Side-chain substitutions in a minibinder against Rpo4

The target was DNA-directed RNA polymerase subunit Rpo4 from Thermoprotei: MELLSYKHLTYSEVVEILKKFMESEEEFSHMVSRVYEYASKMVKCVSGGEVVKELVSKLGLKEVTAVMLVNNCPSSIDEVRALLNFESRTFETEELNEVLEILNSCCRH

The starting design was an 86-residue minibinder: QKLFQMFFKFLNELFEEIKGDEEAMMALMNFLVHLLIVIQNGGDKKDVKEAQKSFEQLEKKVSGKVSKKNQKQFKKLKKELKKLAN

Modelled complex:
């Protein structure tokens, strides 16, 4: 079976979406609140969706890889390389530095 | 409405089993968002089909990490979601 795509969300995107549901005062299970609190604690880049788009467009990364980079906010070349291991190509040091530069524009360490 | 409560109960149990597995947690969060969109838009078939896709991805990401009870519940809820898509 072909892998079906699904939307991959950064922690910041999850927080914003769930906040809207919680603010509507619609009755949802406490599950929404649990996920909201989890994702809120994990956010390291508040503009995660925008940074994902930049990583995909500039480096040709798969969306899921870009989401993992944003959600983890690695601070070293070795950490970036580890998160890129599942891409189908190798990356030059210059490309790894560009990933860090893009992440550093948003990531909080 | 009764079906959605079954999903929320299931997701609560699954959340505890997959804590610490970032890929599985991302898949769970993705499905929750799609499920909420289905509820918000009143069961639109396009939204249900996207929720169905995300539920299947969640099943794949948690494979081998969940109890037999939750494996059976995955199968049951997957069938219910397929009925809703038709």
């Amino acid at each position: 079976m072909e892998l079906l795509s699904y939307k991959h969300l950064t922690y910041s995107e999850v927080v914003e979406i769930l906040k809207k549901f919680m603010e509507s005062e619609e009755e949802f299970s406490h599950m929404v609140s649990r996920v909201y609190e989890y994702a809120s604690k994990m956010v390291k880049c508040v503009s995660g969706g925008e940074v994902v788009k930049e990583l995909v467009s500039k480096l040709g990364l798969k969306e899921v890889t870009a989401v993992m980079l944003v959600n983890n906010c690695p601070s070293s070349i070795d950490e970036v390389r580890a998160l890129l291991n599942f891409e189908s190509r190798t990356f030059e040091t210059e490309e790894l530095n560009e990933v860090l530069e893009i992440l550093n524009s948003c990531c909080r360490h | 409405q009764k079906l959605f409560q079954m999903f929320f109960k299931f997701l609560n149990e699954l959340f505890e089993e997959i804590k610490g597995d970032e890929e599985a947690m991302m898949a769970l969060m993705n499905f929750l968002v799609h499920l909420l969109i289905v509820i918000q838009n009143g069961g639109d078939k396009k939204d249900v089909k996207e929720a169905q896709k995300s539920f299947e991805q969640l099943e794949k990401k948690v494979s081998g990490k969940v109890s037999k009870k939750n494996q059976k519940q995955f199968k049951k809820l997957k069938k219910e979601l397929k009925k809703l898509a038709n």

The binder's first two helices covered a largely hydrophobic target surface that included Val14, Ile17, Leu18, Phe21, Phe28, Met31, Val35 and Tyr38, with Arg34 alongside. Its second and third helices reached the target's N-terminal loop, from Leu4 to Leu9. Nothing was made or assayed; all structures and outcomes were computed. Each design was built from, and compared with, the best one so far, called the working design.

Design 1. Binder asparagine 12 was changed to glutamate and lysine 53 to alanine. Asn12 had touched target Met31 and hydrogen-bonded to Arg34, while Lys53 lay against target Leu4. The pair was predicted to boost binding and was carried forward. Glu12 kept only the Met31 contact, and Ala53 met target Leu4, Ser5 and Tyr6. The small alanine may have let the loop settle closer, though neither substitution was tried alone.

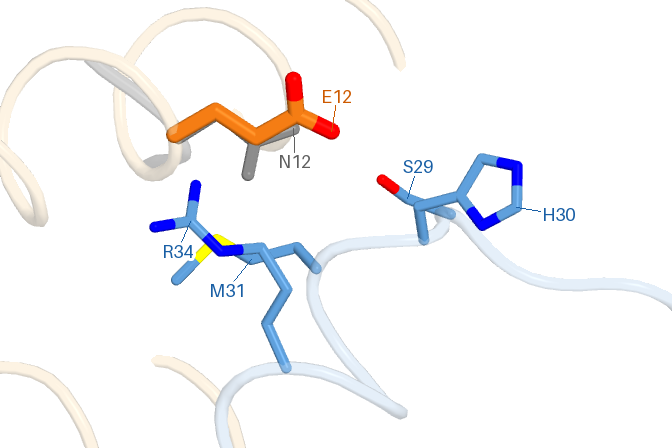
Asparagine 12 to glutamate near target Met31 and Arg34, with the old side chain gray, the new one orange and target residues blue. The close-ups each come from a single predicted structure, whose polar contacts are dashed; a bond that most other predictions lack is treated as absent in the text.

Design 2. Three binder residues changed: methionine 26 to leucine, glutamate 50 to glutamine and glutamine 57 to asparagine. Met26 had rested on target Tyr11, and the other two on target Tyr6. This variant scored above the working design and replaced it. Leu26 stayed on Tyr11, Gln50 added hydrogen bonds to the backbone of target Ser5 and Lys7, and Asn57 formed one to Tyr6. Amides suit such exposed polar groups, but the credit could not be divided.

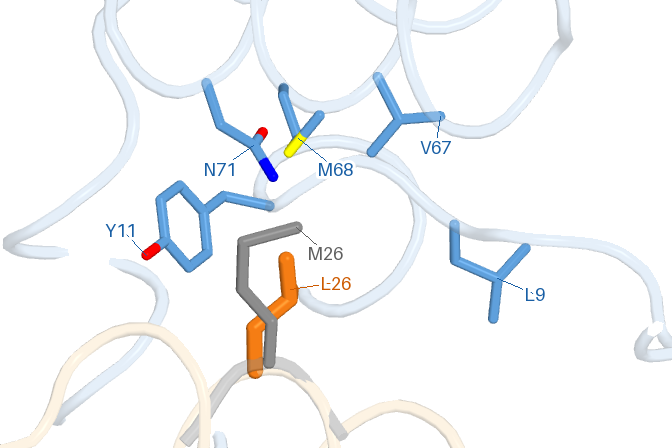
Methionine 26 to leucine, with target Leu9, Tyr11 and Met68.

Design 3. Binder leucine 11 and histidine 34 both became tyrosine. Leu11 had contacted target Met31, and His34 had touched target Lys7 and hydrogen-bonded to its backbone. Together they were predicted to weaken binding. Binder Tyr11 reached target Met31 and Val35, while Tyr34 kept the backbone bond and met target Tyr6 and Leu9. Binder Glu12 and Phe15 lost Met31, suggesting that added bulk had disturbed the first helix's fit.

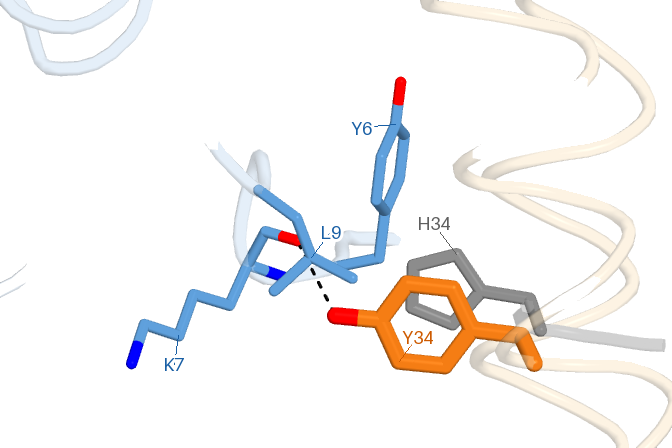
Histidine 34 to tyrosine beside target Tyr6, Lys7 and Leu9.

Design 4. Binder glutamate 12, which lay against target Met31, was changed to isoleucine. The substitution was predicted to impair binding. Ile12 still touched Met31, so its contacts offered little explanation. An acidic side chain may be preferable near target Arg34, although Glu12 had shown no salt bridge to it.

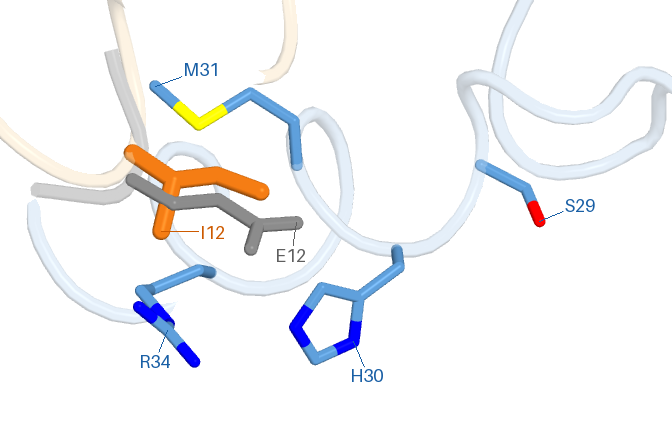
Glutamate 12 to isoleucine near target Met31 and Arg34.

Design 5. The sole substitution was binder histidine 34 to tyrosine, at the position bonded to the backbone of target Lys7. It was predicted to strengthen binding and entered the working design. Tyr34 preserved that bond and lay against target Tyr6 and Leu9, so the larger ring probably covered the loop more fully. The gain came even though binder Gln50 lost its hydrogen bonds to the loop. By comparison, leucine 11 to tyrosine appeared to be the liability in design 3.

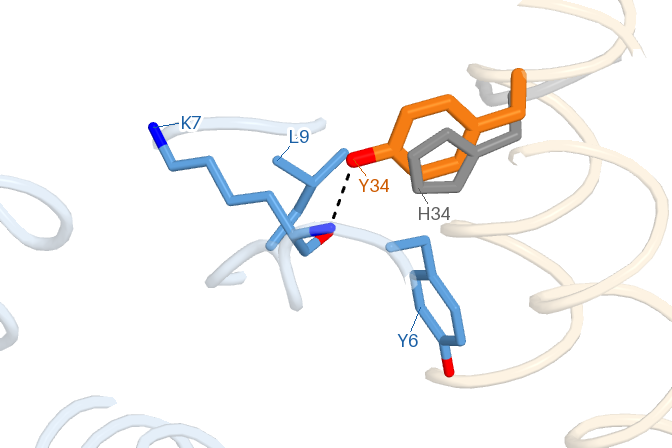
Histidine 34 to tyrosine, with target Tyr6, Lys7 and Leu9.

Design 6. Binder glutamate 12 became tryptophan, isoleucine 37 became leucine and alanine 53 became valine. The original residues had touched target Met31, Phe21 and the Leu4 to Tyr6 stretch, respectively. The combination scored below the working design. Trp12 spread across target His30, Met31 and Arg34, but Leu37 only grazed Phe21 and Val53 lost Leu4. Those losses, or the missing acid, may have outweighed the broader contact.

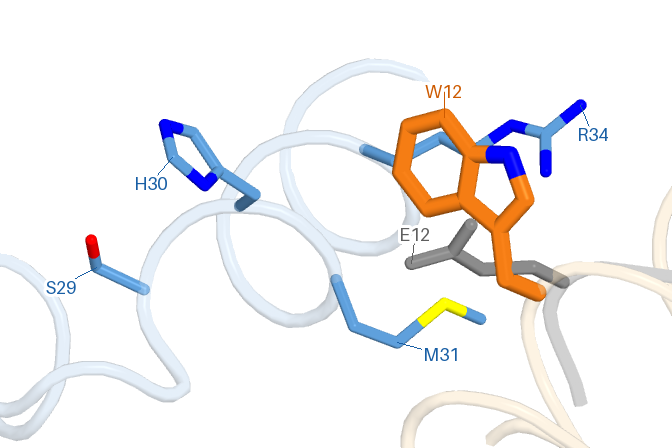
Glutamate 12 to tryptophan beside target His30, Met31 and Arg34.

Design 7. Binder valine 33 was changed to glutamine and tyrosine 34 to alanine. Val33 had sat among target Leu9, Val14, Ile17 and Leu18, and Tyr34 had engaged target Tyr6, Lys7 and Leu9. Predicted binding was greatly diminished. Gln33 retained only Leu9, Ala34 made no lasting contact, and the binder moved on the target. Putting an amide in a hydrophobic pocket and removing the ring from the loop were both plausible causes.

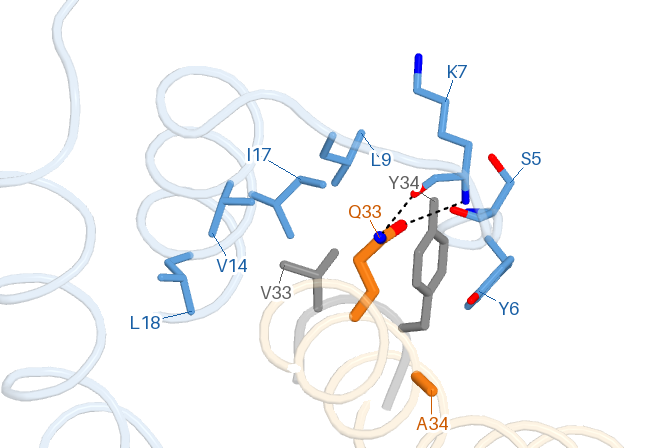
Valine 33 to glutamine and tyrosine 34 to alanine, with target Tyr6, Leu9, Val14, Ile17 and Leu18.

Design 8. The binder substitutions were glutamine 5 to glycine, asparagine 30 to valine and serine 54 to arginine. Gln5 had only brushed target Phe28, Asn30 had touched target Tyr6 and Leu9 and bonded to the Leu9 backbone, and Ser54 had met Tyr6. The design scored far below the working design. Gly5 had no stable contact, Val30 kept only a nonpolar contact with Leu9, and Arg54 scarcely reached Tyr6 and Lys7. Valine's side chain cannot hydrogen-bond, which probably loosened the loop, and glycine may also have destabilized the first helix.

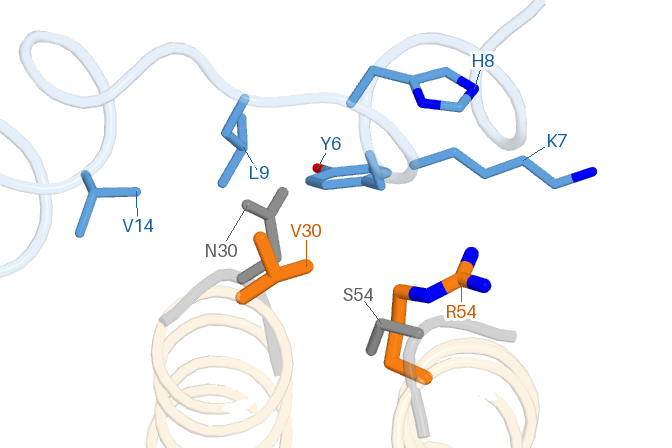
Asparagine 30 to valine and serine 54 to arginine along target Tyr6 to Leu9.

Design 9. Binder glutamate 12 was changed to leucine, leucine 32 to threonine and glutamine 40 to isoleucine. Glu12 had contacted target Met31, Leu32 target Leu18 and Val35, and Gln40 target Phe21. These changes were predicted to weaken binding severely. Leu12 touched His30 and Met31, and Ile40 stayed on Phe21, but Thr32 no longer reached Leu18. The shorter, more polar threonine may have left a gap, though its share of the loss was not isolated.

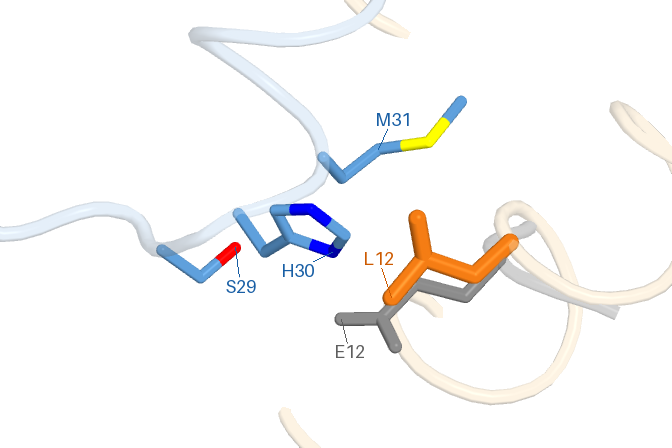
Glutamate 12 to leucine, with target Ser29, His30 and Met31.

Design 10. Binder leucine 32, in contact with target Leu18 and Val35, was changed to arginine. This single substitution was predicted to impair binding sharply. Arg32 kept Val35 and hydrogen-bonded to the backbone of target Met31, but lost Leu18. The new bond was apparently poor compensation for placing a charge among hydrophobic residues.

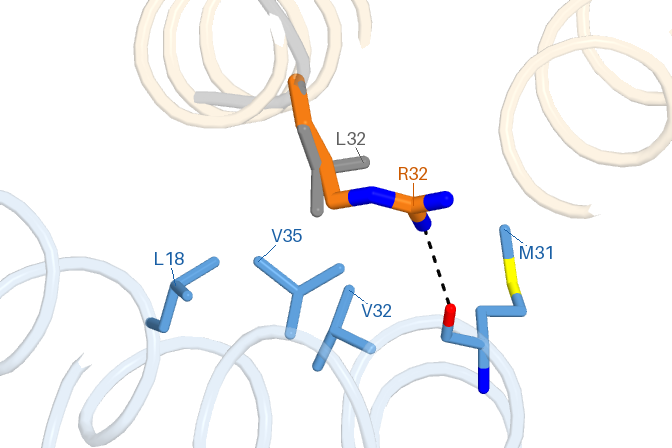
Leucine 32 to arginine among target Leu18, Met31, Val32 and Val35.

Design 11. Binder valine 33 became tryptophan and serine 54 became methionine. Val33 had occupied the pocket of target Leu9, Val14, Ile17 and Leu18, while Ser54 adjoined target Tyr6. The result scored below the working design. Met54 remained on Tyr6, whereas Trp33 met Lys7, Leu9 and Ile17, lost Val14 and Leu18, and the binder changed position. The indole was probably too large for the pocket.

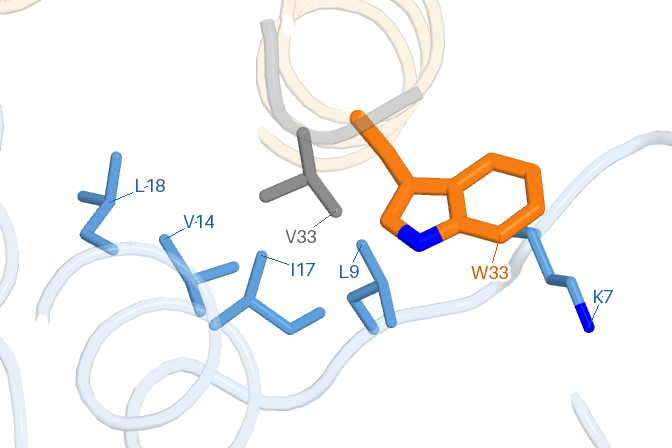
Valine 33 to tryptophan, with target Lys7, Leu9, Val14, Ile17 and Leu18.

Design 12. Binder lysine 19 was changed to glutamate, leucine 26 to serine and asparagine 30 to glutamine. Lys19 had been near the like-charged target Arg34, Leu26 on target Tyr11, and Asn30 against target Tyr6 and Leu9. The set was predicted to diminish binding. Glu19 found no steady partner, Ser26 made only marginal contact with Tyr11 and Asn71, and Gln30 kept both contacts and the Leu9 backbone bond. Reduced hydrophobic cover of Tyr11 may have outweighed any relief of charge repulsion.

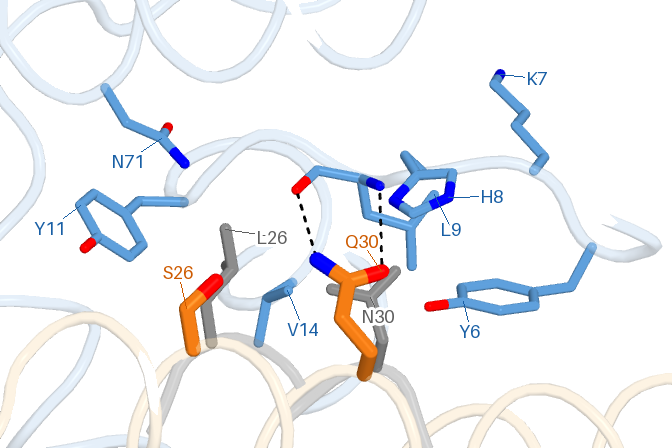
Asparagine 30 to glutamine and leucine 26 to serine near target Tyr6, Leu9, Tyr11 and Asn71.

Design 13. Binder leucine 36 became alanine and serine 54 became lysine. Leu36 had spanned target Phe21, Phe28 and Val32, and Ser54 had touched target Tyr6. Binding was predicted to weaken substantially. Ala36 reached only Phe21, while Lys54 kept Tyr6 and bonded to the backbone of target Lys7. A cavity at position 36 was a likely cost, although the longer residue at 54 may have contributed.

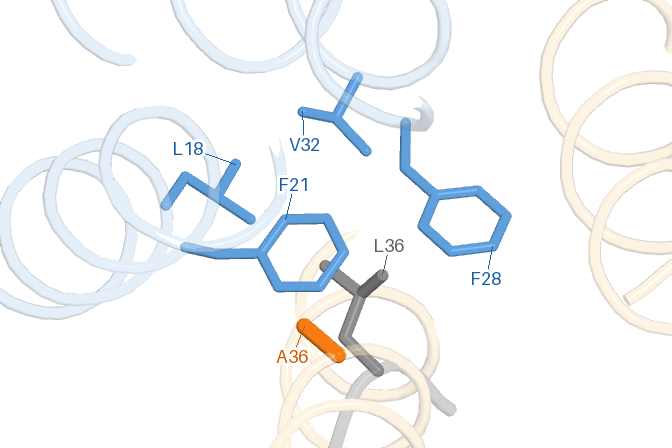
Leucine 36 to alanine among target Leu18, Phe21, Phe28 and Val32.

Design 14. Binder isoleucine 37, which rested on target Phe21, was shortened to valine. Predicted binding was essentially unchanged, and the working design kept isoleucine. Val37 hardly reached Phe21, suggesting that this contact contributed little.

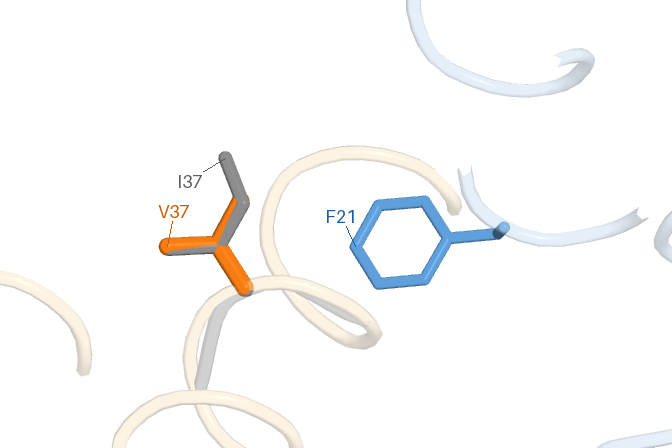
Isoleucine 37 to valine beside target Phe21.

Design 15. Binder glutamate 12 was changed to proline, lysine 49 to arginine and alanine 53 to arginine. Glu12 had touched target Met31, Lys49 had formed a salt bridge with target Glu2, and Ala53 had met target Leu4, Ser5 and Tyr6. The three together scored below the working design. Pro12 stayed on Met31, and Arg53 kept the loop contacts and added a bond to the Ser5 backbone, but Arg49 lost the salt bridge. That loss, or proline's tendency to disrupt helices, could have been responsible.

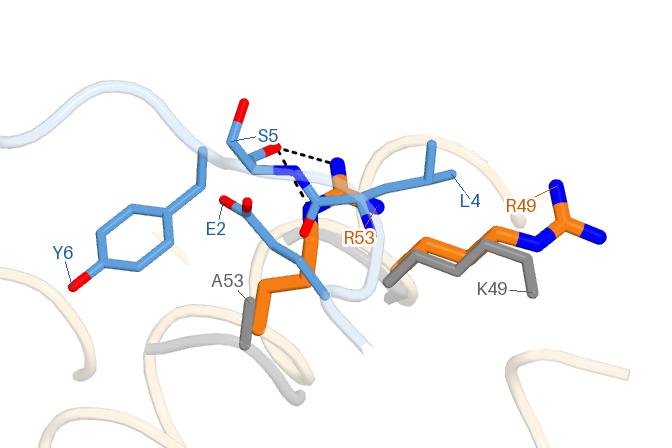
Alanine 53 to arginine and lysine 49 to arginine, with target Glu2, Leu4, Ser5 and Tyr6.

Design 16. Binder alanine 53 became glutamine and serine 54 became tryptophan. Both had contacted target Tyr6, and Ala53 had also touched Leu4 and Ser5. The pair was predicted to impair binding heavily. Gln53 retained only Tyr6, Trp54 met Tyr6 and His8, and binder Asn30 lost Tyr6. The larger side chains probably hindered the close approach of the loop.

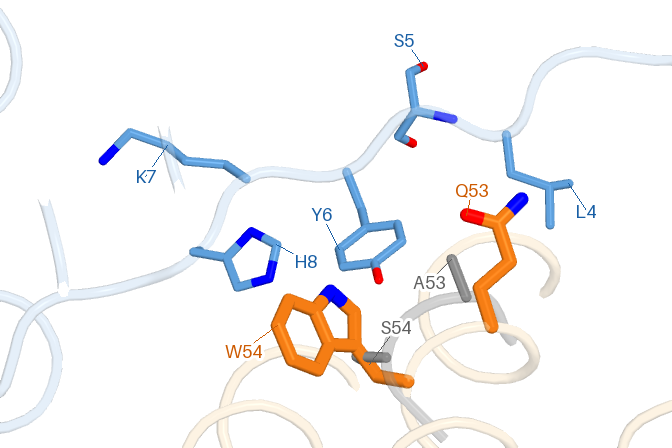
Alanine 53 to glutamine and serine 54 to tryptophan along target Leu4 to His8.

Design 17. Binder asparagine 57, which touched and hydrogen-bonded to target Tyr6, was changed to valine. The variant scored about level with the working design and was not adopted. Val57 kept the contact without the bond, implying that the bond was dispensable or that nonpolar contact made up for it.

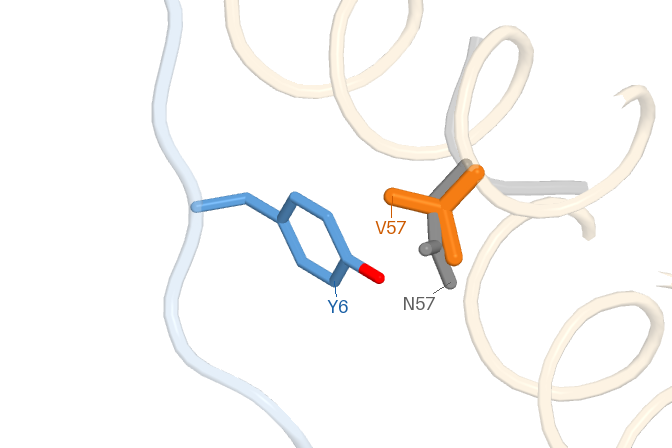
Asparagine 57 to valine beside target Tyr6.

The best overall was design 5, which scored far above the starting design and had a confidently predicted interface. It carried the binder substitutions that gave Glu12, Leu26, Tyr34, Gln50, Ala53 and Asn57.

Its sequence was: QKLFQMFFKFLEELFEEIKGDEEAMLALMNFLVYLLIVIQNGGDKKDVKQAQASFENLEKKVSGKVSKKNQKQFKKLKKELKKLAN

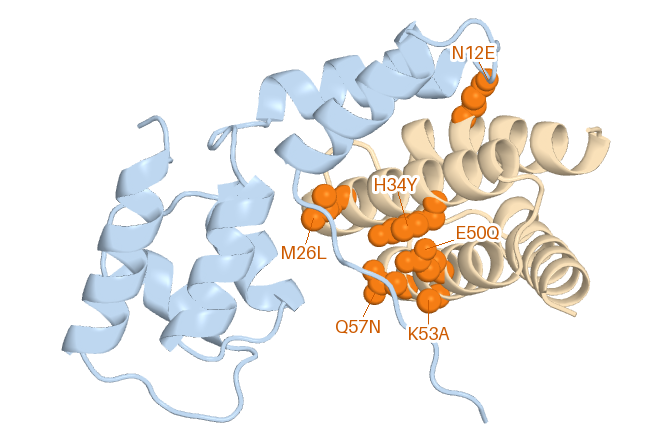
The final complex, with the target pale blue, the binder pale orange and side chains that differ from the start as orange spheres.

The predictions favored a hydrophobic center built on the binder's second helix: leucine at 32 against target Leu18 and Val35, compact valine at 33 among target Leu9, Val14, Ile17 and Leu18, and leucine at 36 against target Phe21, Phe28 and Val32. Binder Phe15 and Met29 also made broad contacts, including target Val35 and Tyr38, but were never varied. Along the target's N-terminal loop, the predictions favored tyrosine at binder position 34, a hydrogen-bonding amide at 30 and small residues at 53 and 54. Glutamate at 12 and leucine at 26 were also preferred, while positions 37 and 57 tolerated valine.

The predictions disfavored charge at binder position 32 and isoleucine at 12. Largely on the evidence of combined substitutions, they also disfavored polar residues at 32 or 33, bulky ones at 11, 33 or 54, and truncation at 34 or 36. Added hydrogen bonds did not rescue designs that had given up hydrophobic contact at the center.